# A minibinder against a helical face of a DinB-like protein

The target is a bacterial DinB-like domain-containing protein.

Target sequence: MSLPLVKHYCDILEITPSMLNTWLIEMPDDVIRQNEGGDTWRPIDIVGHLIHNEETDWLPRIQIIMGSGEDKNFEPFDRMAQFQRFKGFSLVELLNMFSSLRFRNVREIRKLNLTERDLEQEGIHPAFGRVTLRQLLAAYVVHDQTHIYQIARCVSYPLRDEVGPWNDYLKILNQN

The site is mostly helical and draws on two stretches of the target, roughly D11 to E26 and G88 to K111. It offers exposed hydrophobic side chains (I25, V92, F103), small polar ones (S18, N21, N96, S99, S100) and a basic cluster (R104, R107, R110, K111). The binder is a 67-residue miniprotein that meets this surface with its helices 1 and 3.

Starting binder: MARRVRNRLRVFATFARRLKEDSRRDMLSAAREFVEQAERKGLTEDEQDAAYDTLWDDLTARLRRER

Computed backbone of the complex, before any changes:
């Protein structure tokens, strides 16, 4: 019997593939390969980052907390791995990989049948120290939203000089 | 359960439509067969999961070949 909170988070996480696919799959290559200025990431890099998270971050860390092992330290996450791993991949390939991994990972989370007691169990994050499973699951959900917003900034940025008098009004164009 | 299956099949179809005609026909046909077999045979959740993963692996391989 799954907790309503965990079911709700899993339902949200399963929507992200459809959101990204509907939004990005038909975009021109030059749009998905343009960043929001400076040394920032491009939409295609952000999708690659999400794939790397699905393989090495969220589910592995959940499994560490839920496992029987004594070592609850999370492995450090390589925030830059996507740039070498996915060199030469198309957006369609990356969206497909992300979608497949997300559906499999959410299935695994549902199968854990997490209890309220489980949500209070802890792992050790290399930067934050002790964190609870409750916090990790919430961060997983919100992390999607942070990167969706990042992609939205990338899509908006090329039009910053085209919106005329709306420039200072549209807050997405004025993020620091 | 039916909502989650519909969502996943909708996502699957998005990628299948990007394949060349023969592969697209094959993958959409395989997805329909999966649904029919799951309903008729009363597959367990584990059996459905394995079949679904096989569908995705085939789709992924075809997308890579046709890039």
């Amino acid at each position: 019997m799954s907790l309503p909170l965990v079911k709700h988070y899993c339902d949200i996480l399963e929507i992200t593939p459809s959101m990204l696919n509907t939004w990005l799959i038909e975009m021109p290559d030059d749009v998905i390969r343009q960043n929001e200025g400076g040394d920032t990431w491009r939409p295609i890099d952000i999708v690659g980052h999400l794939i790397h998270n699905e393989e090495t971050d969220w589910l592995p860390r959940i499994q560490i907390i839920m496992g029987s092992g004594e070592d609850k330290n999370f492995e450090p996450f390589d925030r830059m791995a996507q740039f070498q791993r996915f060199k030469g991949f198309s957006l369609v390939e990356l969206l497909n990989m992300f979608s497949s991994l997300r559906f499999r990972n959410v299935r695994e989370i549902r199968k854990l049948n997490l209890t309220e007691r489980d949500l209070e169990q802890e792992g050790i994050h290399p930067a934050f120290g002790r964190v609870t499973l409750r916090q990790l699951l919430a961060a997983y959900v919100v992390h999607d939203q942070t990167h969706i917003y990042q992609i939205a900034r990338c899509v908006s940025y090329p039009l910053r000089d085209e919106v005329g008098p709306w420039n200072d009004y549209l807050k997405i164009l004025n993020q620091n | 359960m039916a909502r989650r299956v519909r969502n996943r099949l909708r996502v699957f179809a998005t990628f299948a439509r990007r394949l060349k005609e023969d592969s697209r026909r094959d993958m959409l046909s395989a997805a329909r067969e999966f649904v029919e077999q799951a309903e008729r045979k009363g597959l367990t959740e584990d059996e459905q999961d394995a079949a679904y993963d096989t569908l995705w692996d085939d789709l992924t391989a075809r997308l890579r070949r046709e890039r």

All structures and binding outcomes here are model predictions, so experiments might show something different. Each variant carries one mutation and is compared with the baseline, meaning the best design up to that point.

## Polar contacts with target E26 and N96

It seems from the prediction that the R18H variant binds less strongly than the baseline. R18, on binder helix 1, lies against target I25 and V92 and forms a salt bridge with E26. Histidine keeps the nonpolar contacts but offers E26 only a hydrogen bond, and the bridge from binder D49 to target K111 also disappears. A shorter, mostly neutral side chain is probably a poorer partner for the glutamate, and R18 stays.

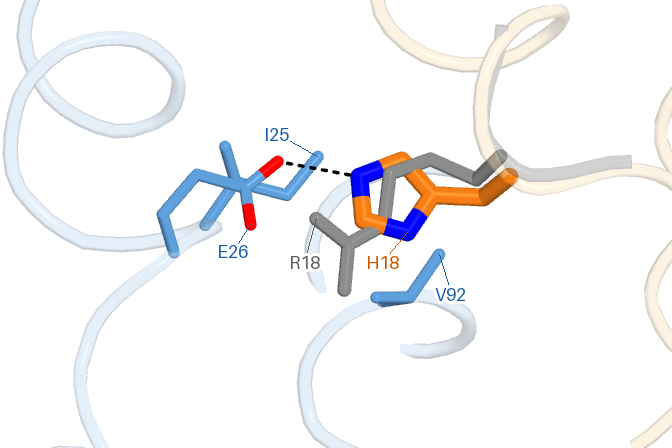
R18H beside target I25, E26 and V92, with the old side chain in gray, the new one in orange and target residues in blue. In every panel, a dashed line is a polar contact in that particular model; the discussion ignores those that don't recur across predictions.

Put simply, T60G is predicted to make the binder stick much less tightly. T60, on helix 3, hydrogen-bonds to target N96, and with glycine the model cannot place the binder reliably. Glycine has no hydroxyl and also tends to loosen a helix, so either effect could be responsible.

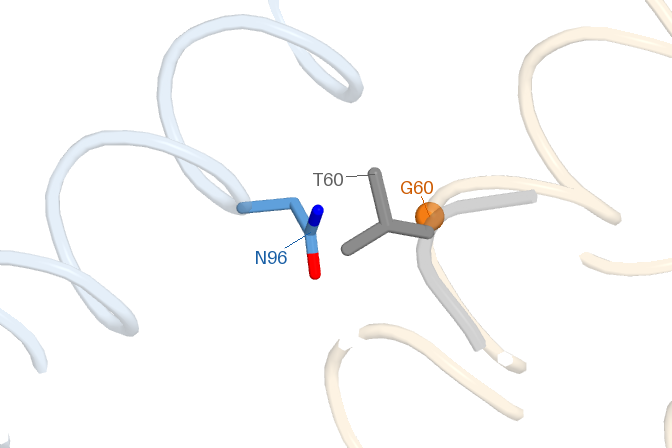
T60G and target N96.

## Around target F103

With R8Q, the predicted interaction benefits greatly. Arginine and glutamine both rest against target F103 from this position on helix 1. Elsewhere, binder V11 loses touch with target S18 and binder D49 comes close to the like-charged target E108, neither of which explains a gain. My guess is that glutamine preserves the contact with the ring while removing a positive charge near an already basic surface. R8Q enters the baseline.

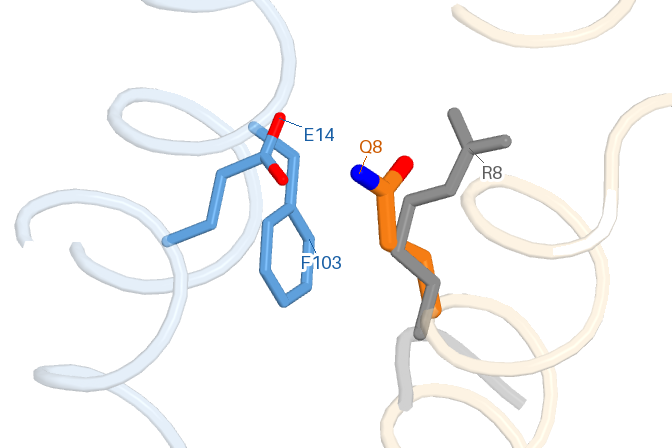
R8Q with target E14 and F103.

Set against this new baseline, W56T is judged to bind worse in the model. The tryptophan reaches from helix 3 across target S99, S100 and F103, whereas threonine reaches only S100. Nearby contacts rearrange, with binder F15 trading target V92 for S99 and binder L63 picking up V92. That apparently does not make up for the broad surface of the indole, so W56 is retained.

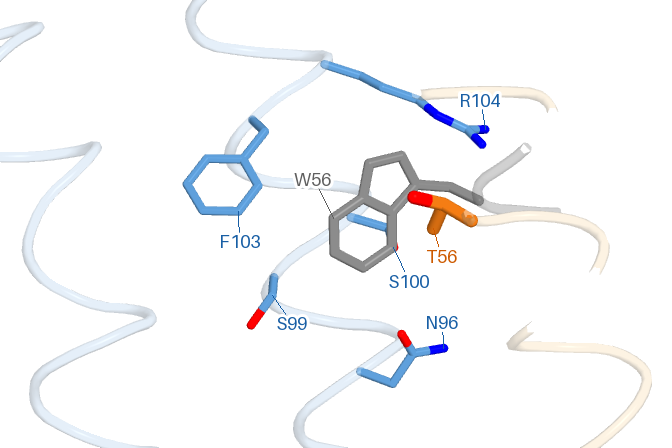
W56T with target N96, S99, S100, F103 and R104.

## The middle of helix 1

When F15Q is introduced, the predicted affinity falls. Binder F15 sits between the two stretches of the site, touching target N21, I25, V92, L95 and N96. Glutamine hydrogen-bonds to both asparagines but gives up the three hydrophobic residues. Binder N7, V11 and T14 also gain contacts, yet the net result is a loss. Polar groups already bond well with water, so the new hydrogen bonds may bring little advantage over a nonpolar side chain here.

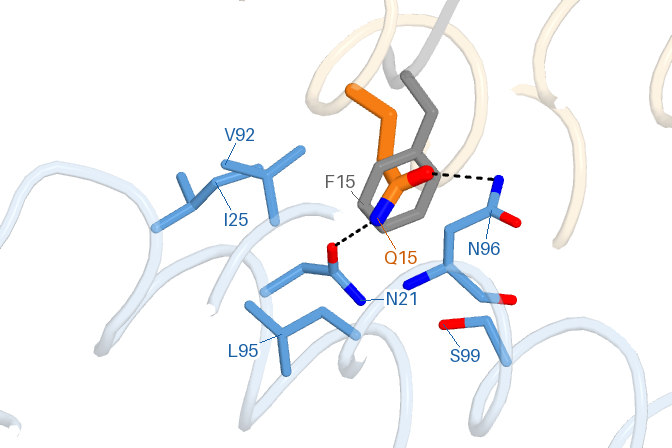
F15Q among target N21, I25, V92, L95, N96 and S99.

The V11P variant appears to bind far more weakly in the model. Proline touches target F103 just as valine does. Binder Q8 gains a hydrogen bond to target E14, while binder R18 comes away from target I25. I suspect the backbone: proline lacks the amide hydrogen that a helix needs, and here it interrupts one that carries much of the interface.

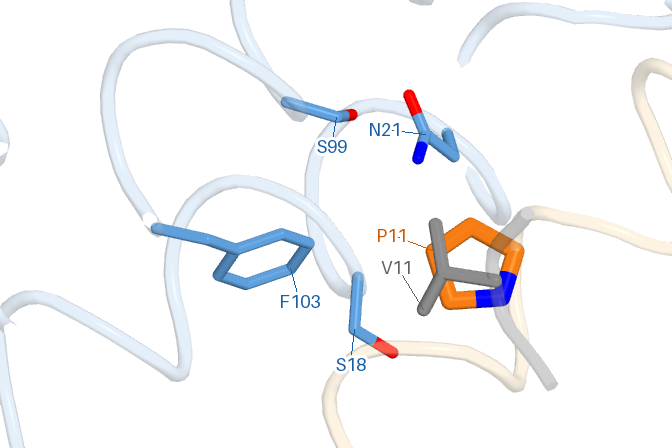
V11P with target S18, N21, S99 and F103.

F15L, in short, is expected to loosen the binder's hold a great deal. Where phenylalanine spans the surface from target N21 to N96, the leucine variant yields no dependable arrangement of the complex. There are no new contacts to interpret, but hydrophobic character alone does not seem sufficient at this position.

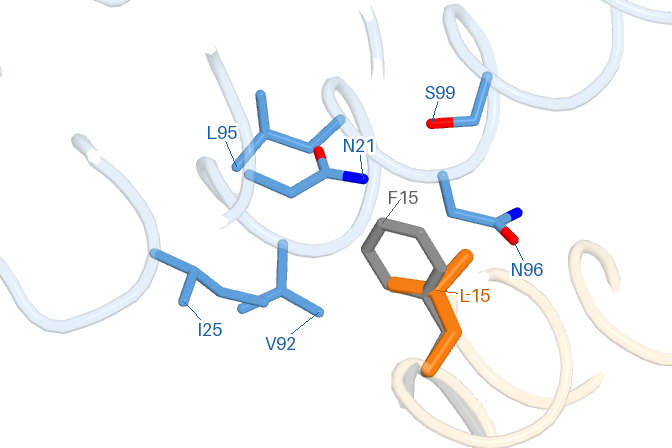
F15L laid onto the earlier design's pose, with target N21, I25, V92, L95, N96 and S99.

The modelled interaction suffers badly with V11N. Asparagine keeps valine's contact with target F103 and adds hydrogen bonds to S18 and N21, so the contacts alone would not suggest a loss. Partly burying an amide beside an aromatic ring may cost more than those bonds return. Asparagine is also a poor helix former, a weakness it shares in milder form with proline. V11 remains.

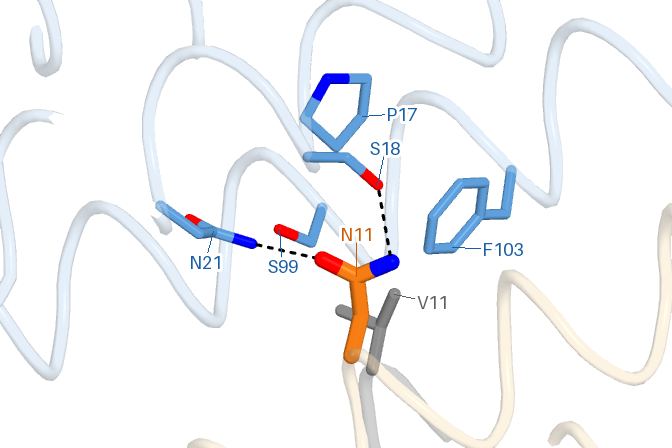
V11N with target P17, S18, N21, S99 and F103.

## Helix 3, from the basic cluster to N96

In the computed comparison, D53N is judged a far weaker binder than the baseline. Binder D53 lies against target R104 and forms salt bridges with both R104 and R107. Asparagine is almost the same size but neutral, and it only grazes the two arginines. With so little change in shape, the lost charge is the likely cause.

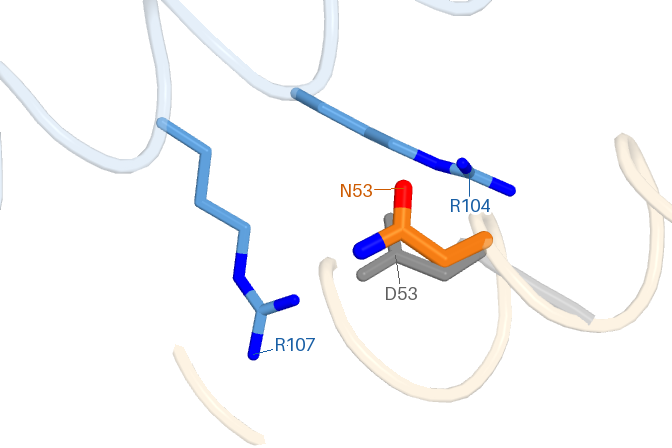
D53N with target R104 and R107, the old binder laid onto the new pose.

With D53M at the same position, predicted affinity drops sharply. Methionine still rests against target R104, but it cannot form the salt bridges. Both neutral replacements, one polar and one hydrophobic, also restore the contact of binder V11 with target S18 and still lose heavily. Together they suggest that the arginines want a carboxylate, and D53 is kept.

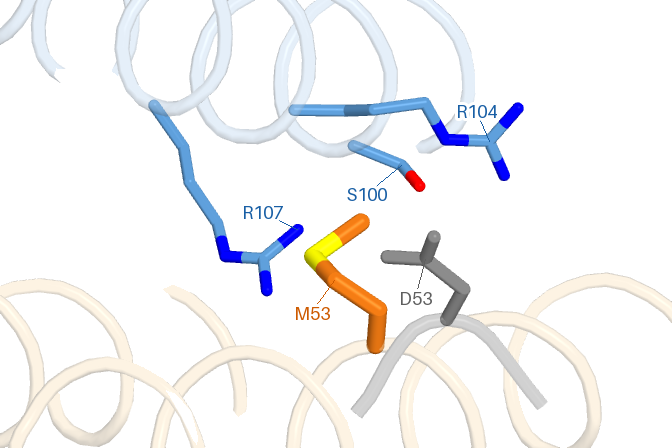
D53M with target S100, R104 and R107.

The prediction suggests that the L59F variant binds much less strongly than the baseline. L59, further along helix 3, rests against target N96, and with phenylalanine the model finds no convincing placement for the binder. The larger, rigid ring may crowd the interface or disturb the binder's own helical packing, though nothing here distinguishes the two.

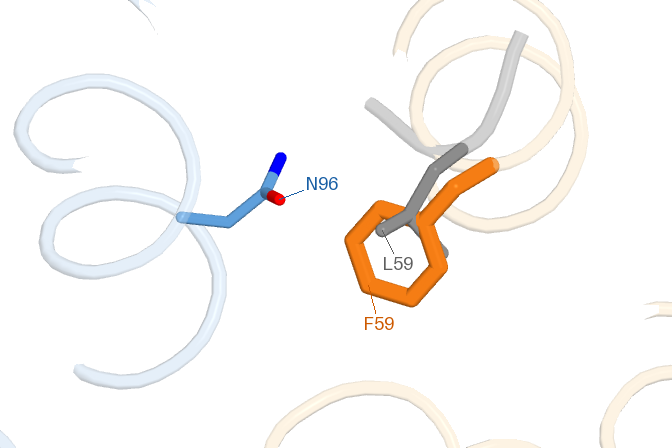
L59F and target N96.

## Along the binding face of helix 1

Put plainly, R4L makes the modelled binder stick much less tightly. R4, near the start of helix 1, touches target E14 and R110, despite sharing the latter's charge. Leucine instead meets F103, R104 and R107, and the whole binder shifts. Binder R3 now bridges to target D11 and E14, but Q8 leaves target F103, F15 leaves N96 and R18 leaves V92. Removing an apparent repulsion seems to come at the price of the helix's alignment, so R4 stays.

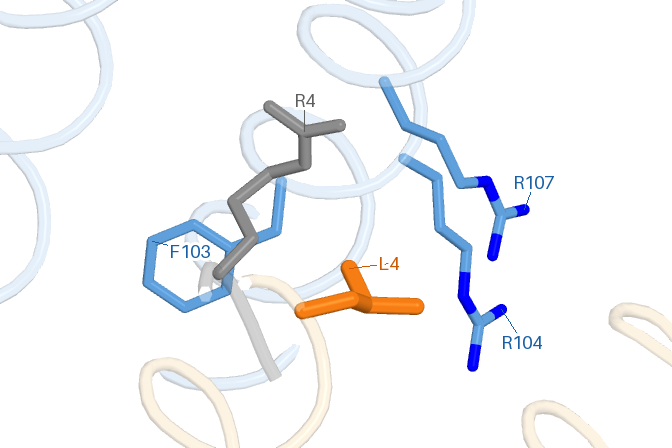
R4L with target F103, R104 and R107, the old binder laid onto the new pose.

The predicted interaction benefits from F15I. Isoleucine keeps the contacts with target N21 and N96 but gives up I25, V92 and L95, and binder R64 loses target F89. In exchange, other residues of helix 1 engage: V11 touches target S18, T14 touches I25, and R18 hydrogen-bonds to the backbone of I25.

A compact side chain may let the helix settle more closely. That cannot be the whole story, since the glutamine variant gains some of the same contacts and leucine is just as large as isoleucine. The particular branched, nonpolar shape probably matters. F15I joins R8Q in the baseline.

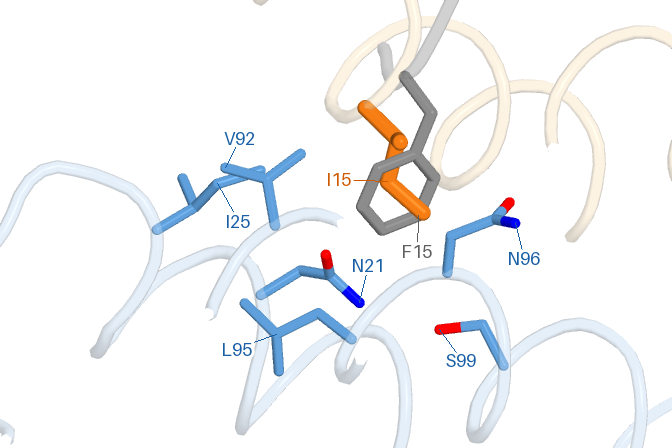
F15I among target N21, I25, V92, L95, N96 and S99.

Compared with this doubly mutated baseline, Q8N is computed to bind far worse. Glutamine reaches target F103, whereas with asparagine, one methylene shorter, the binder has no trustworthy position on the target. Neutrality alone therefore cannot account for glutamine's advantage over arginine. Reach and helix preference, which those two share and asparagine lacks, probably count as well.

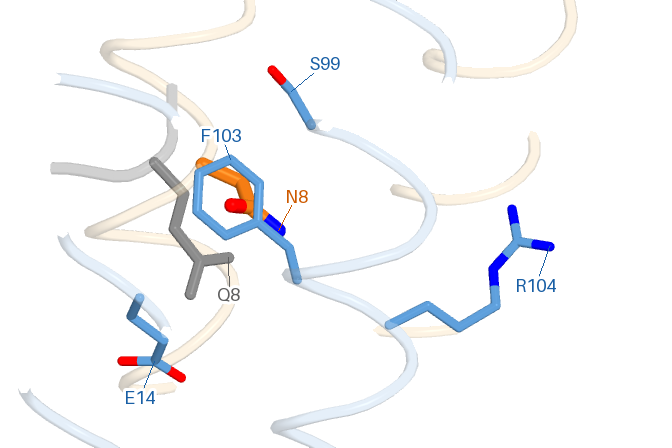
Q8N laid onto the earlier design's pose, with target E14, S99, F103 and R104.

Under T14F, the expected affinity falls steeply. Threonine touches target I25 from helix 1, and phenylalanine keeps that contact while extending to N21 and T22. The added contacts do not explain the result. Possibly the ring is a poor match for these polar neighbours, or too bulky to sit comfortably beside them.

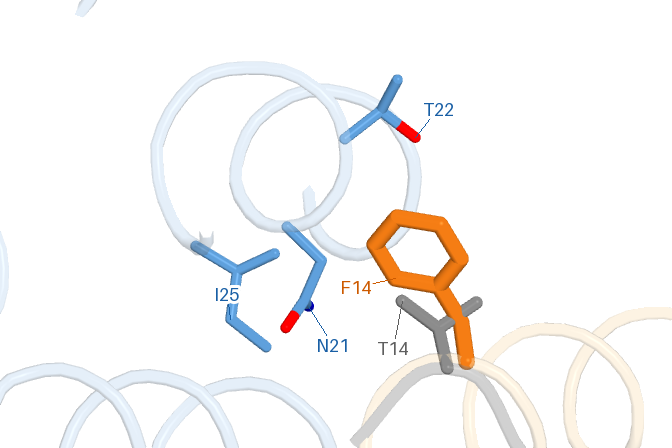
T14F with target N21, T22 and I25.

It seems that the I15V variant, as modelled, binds far less strongly than the baseline. Valine retains target N96 but no longer reaches N21, and binder D53 loses its packing against target R104. Valine is branched like isoleucine but one carbon shorter. Isoleucine and phenylalanine, the two residues that fare best here, both present a nonpolar surface to N21 and N96 at once, which may be what the position requires. I15 is retained.

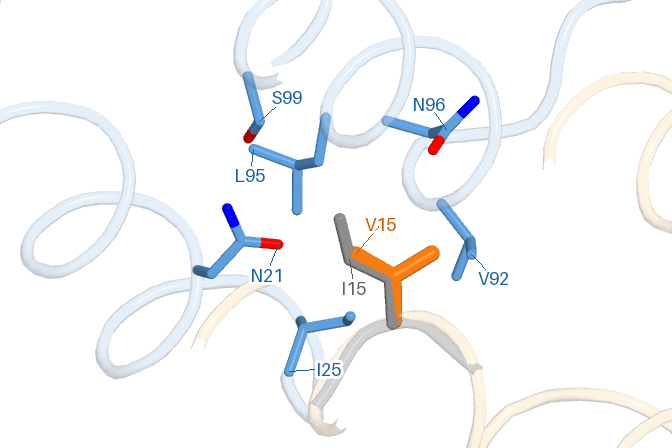
I15V among target N21, I25, V92, L95, N96 and S99.

## Helix 3 beside target V92

In simple terms, L63W is predicted to weaken the binder's grip greatly. L63, late in helix 3, fits against target V92 and N96, and the tryptophan variant cannot be positioned with any certainty. As with L59F one turn earlier, an aromatic ring may be too much for a space that suits leucine.

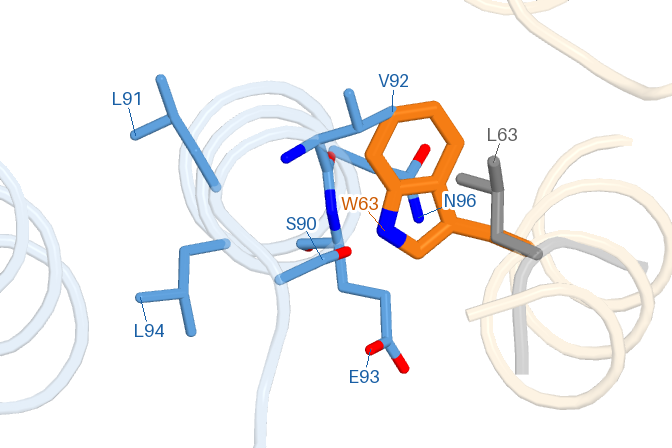
L63W laid onto the earlier design's pose, with target S90, L91, V92, E93, L94 and N96.

## What the target asks of a binder

The best design of the run carries R8Q and F15I. It is predicted to bind far better than the starting design, and the model is confident about its interface.

Final binder: MARRVRNQLRVFATIARRLKEDSRRDMLSAAREFVEQAERKGLTEDEQDAAYDTLWDDLTARLRRER

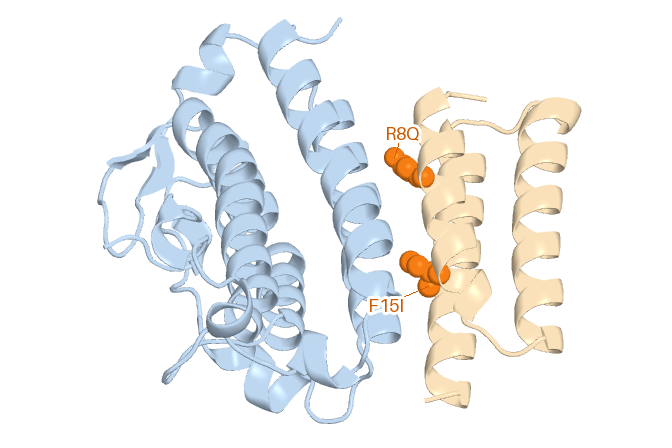
The whole final complex, with the target in pale blue, the binder in pale orange and the side chains that differ from the start as orange spheres.

On binder helix 1, the predictions favor closely fitted side chains of modest size: glutamine at 8 and valine at 11 against target F103, threonine at 14 against I25, and isoleucine at 15 between N21 and N96. Arginines are preferred at either end, with binder R4 beside target R110 and binder R18 paired with target E26.

On helix 3, they favor a negative charge at 53 facing target R104 and R107. Binder D49 and D57 also bridge to the basic cluster, and R67 to target E93, although these positions are untested. The broad ring of binder W56 covers target S99, S100 and F103, while binder L59, T60 and L63 surround target N96 with two aliphatic side chains and a hydrogen-bonding hydroxyl.

The predictions argue against neutralizing binder D53, shortening the side chains kept at 8, 15 or 56, and placing aromatic rings at 14, 59 or 63. Proline at 11 and glycine at 60 also fare poorly, as do polar amides at 11 and 15 despite their extra hydrogen bonds. Even conservative swaps deserve caution, since isoleucine, leucine and valine at 15 give very different predicted results.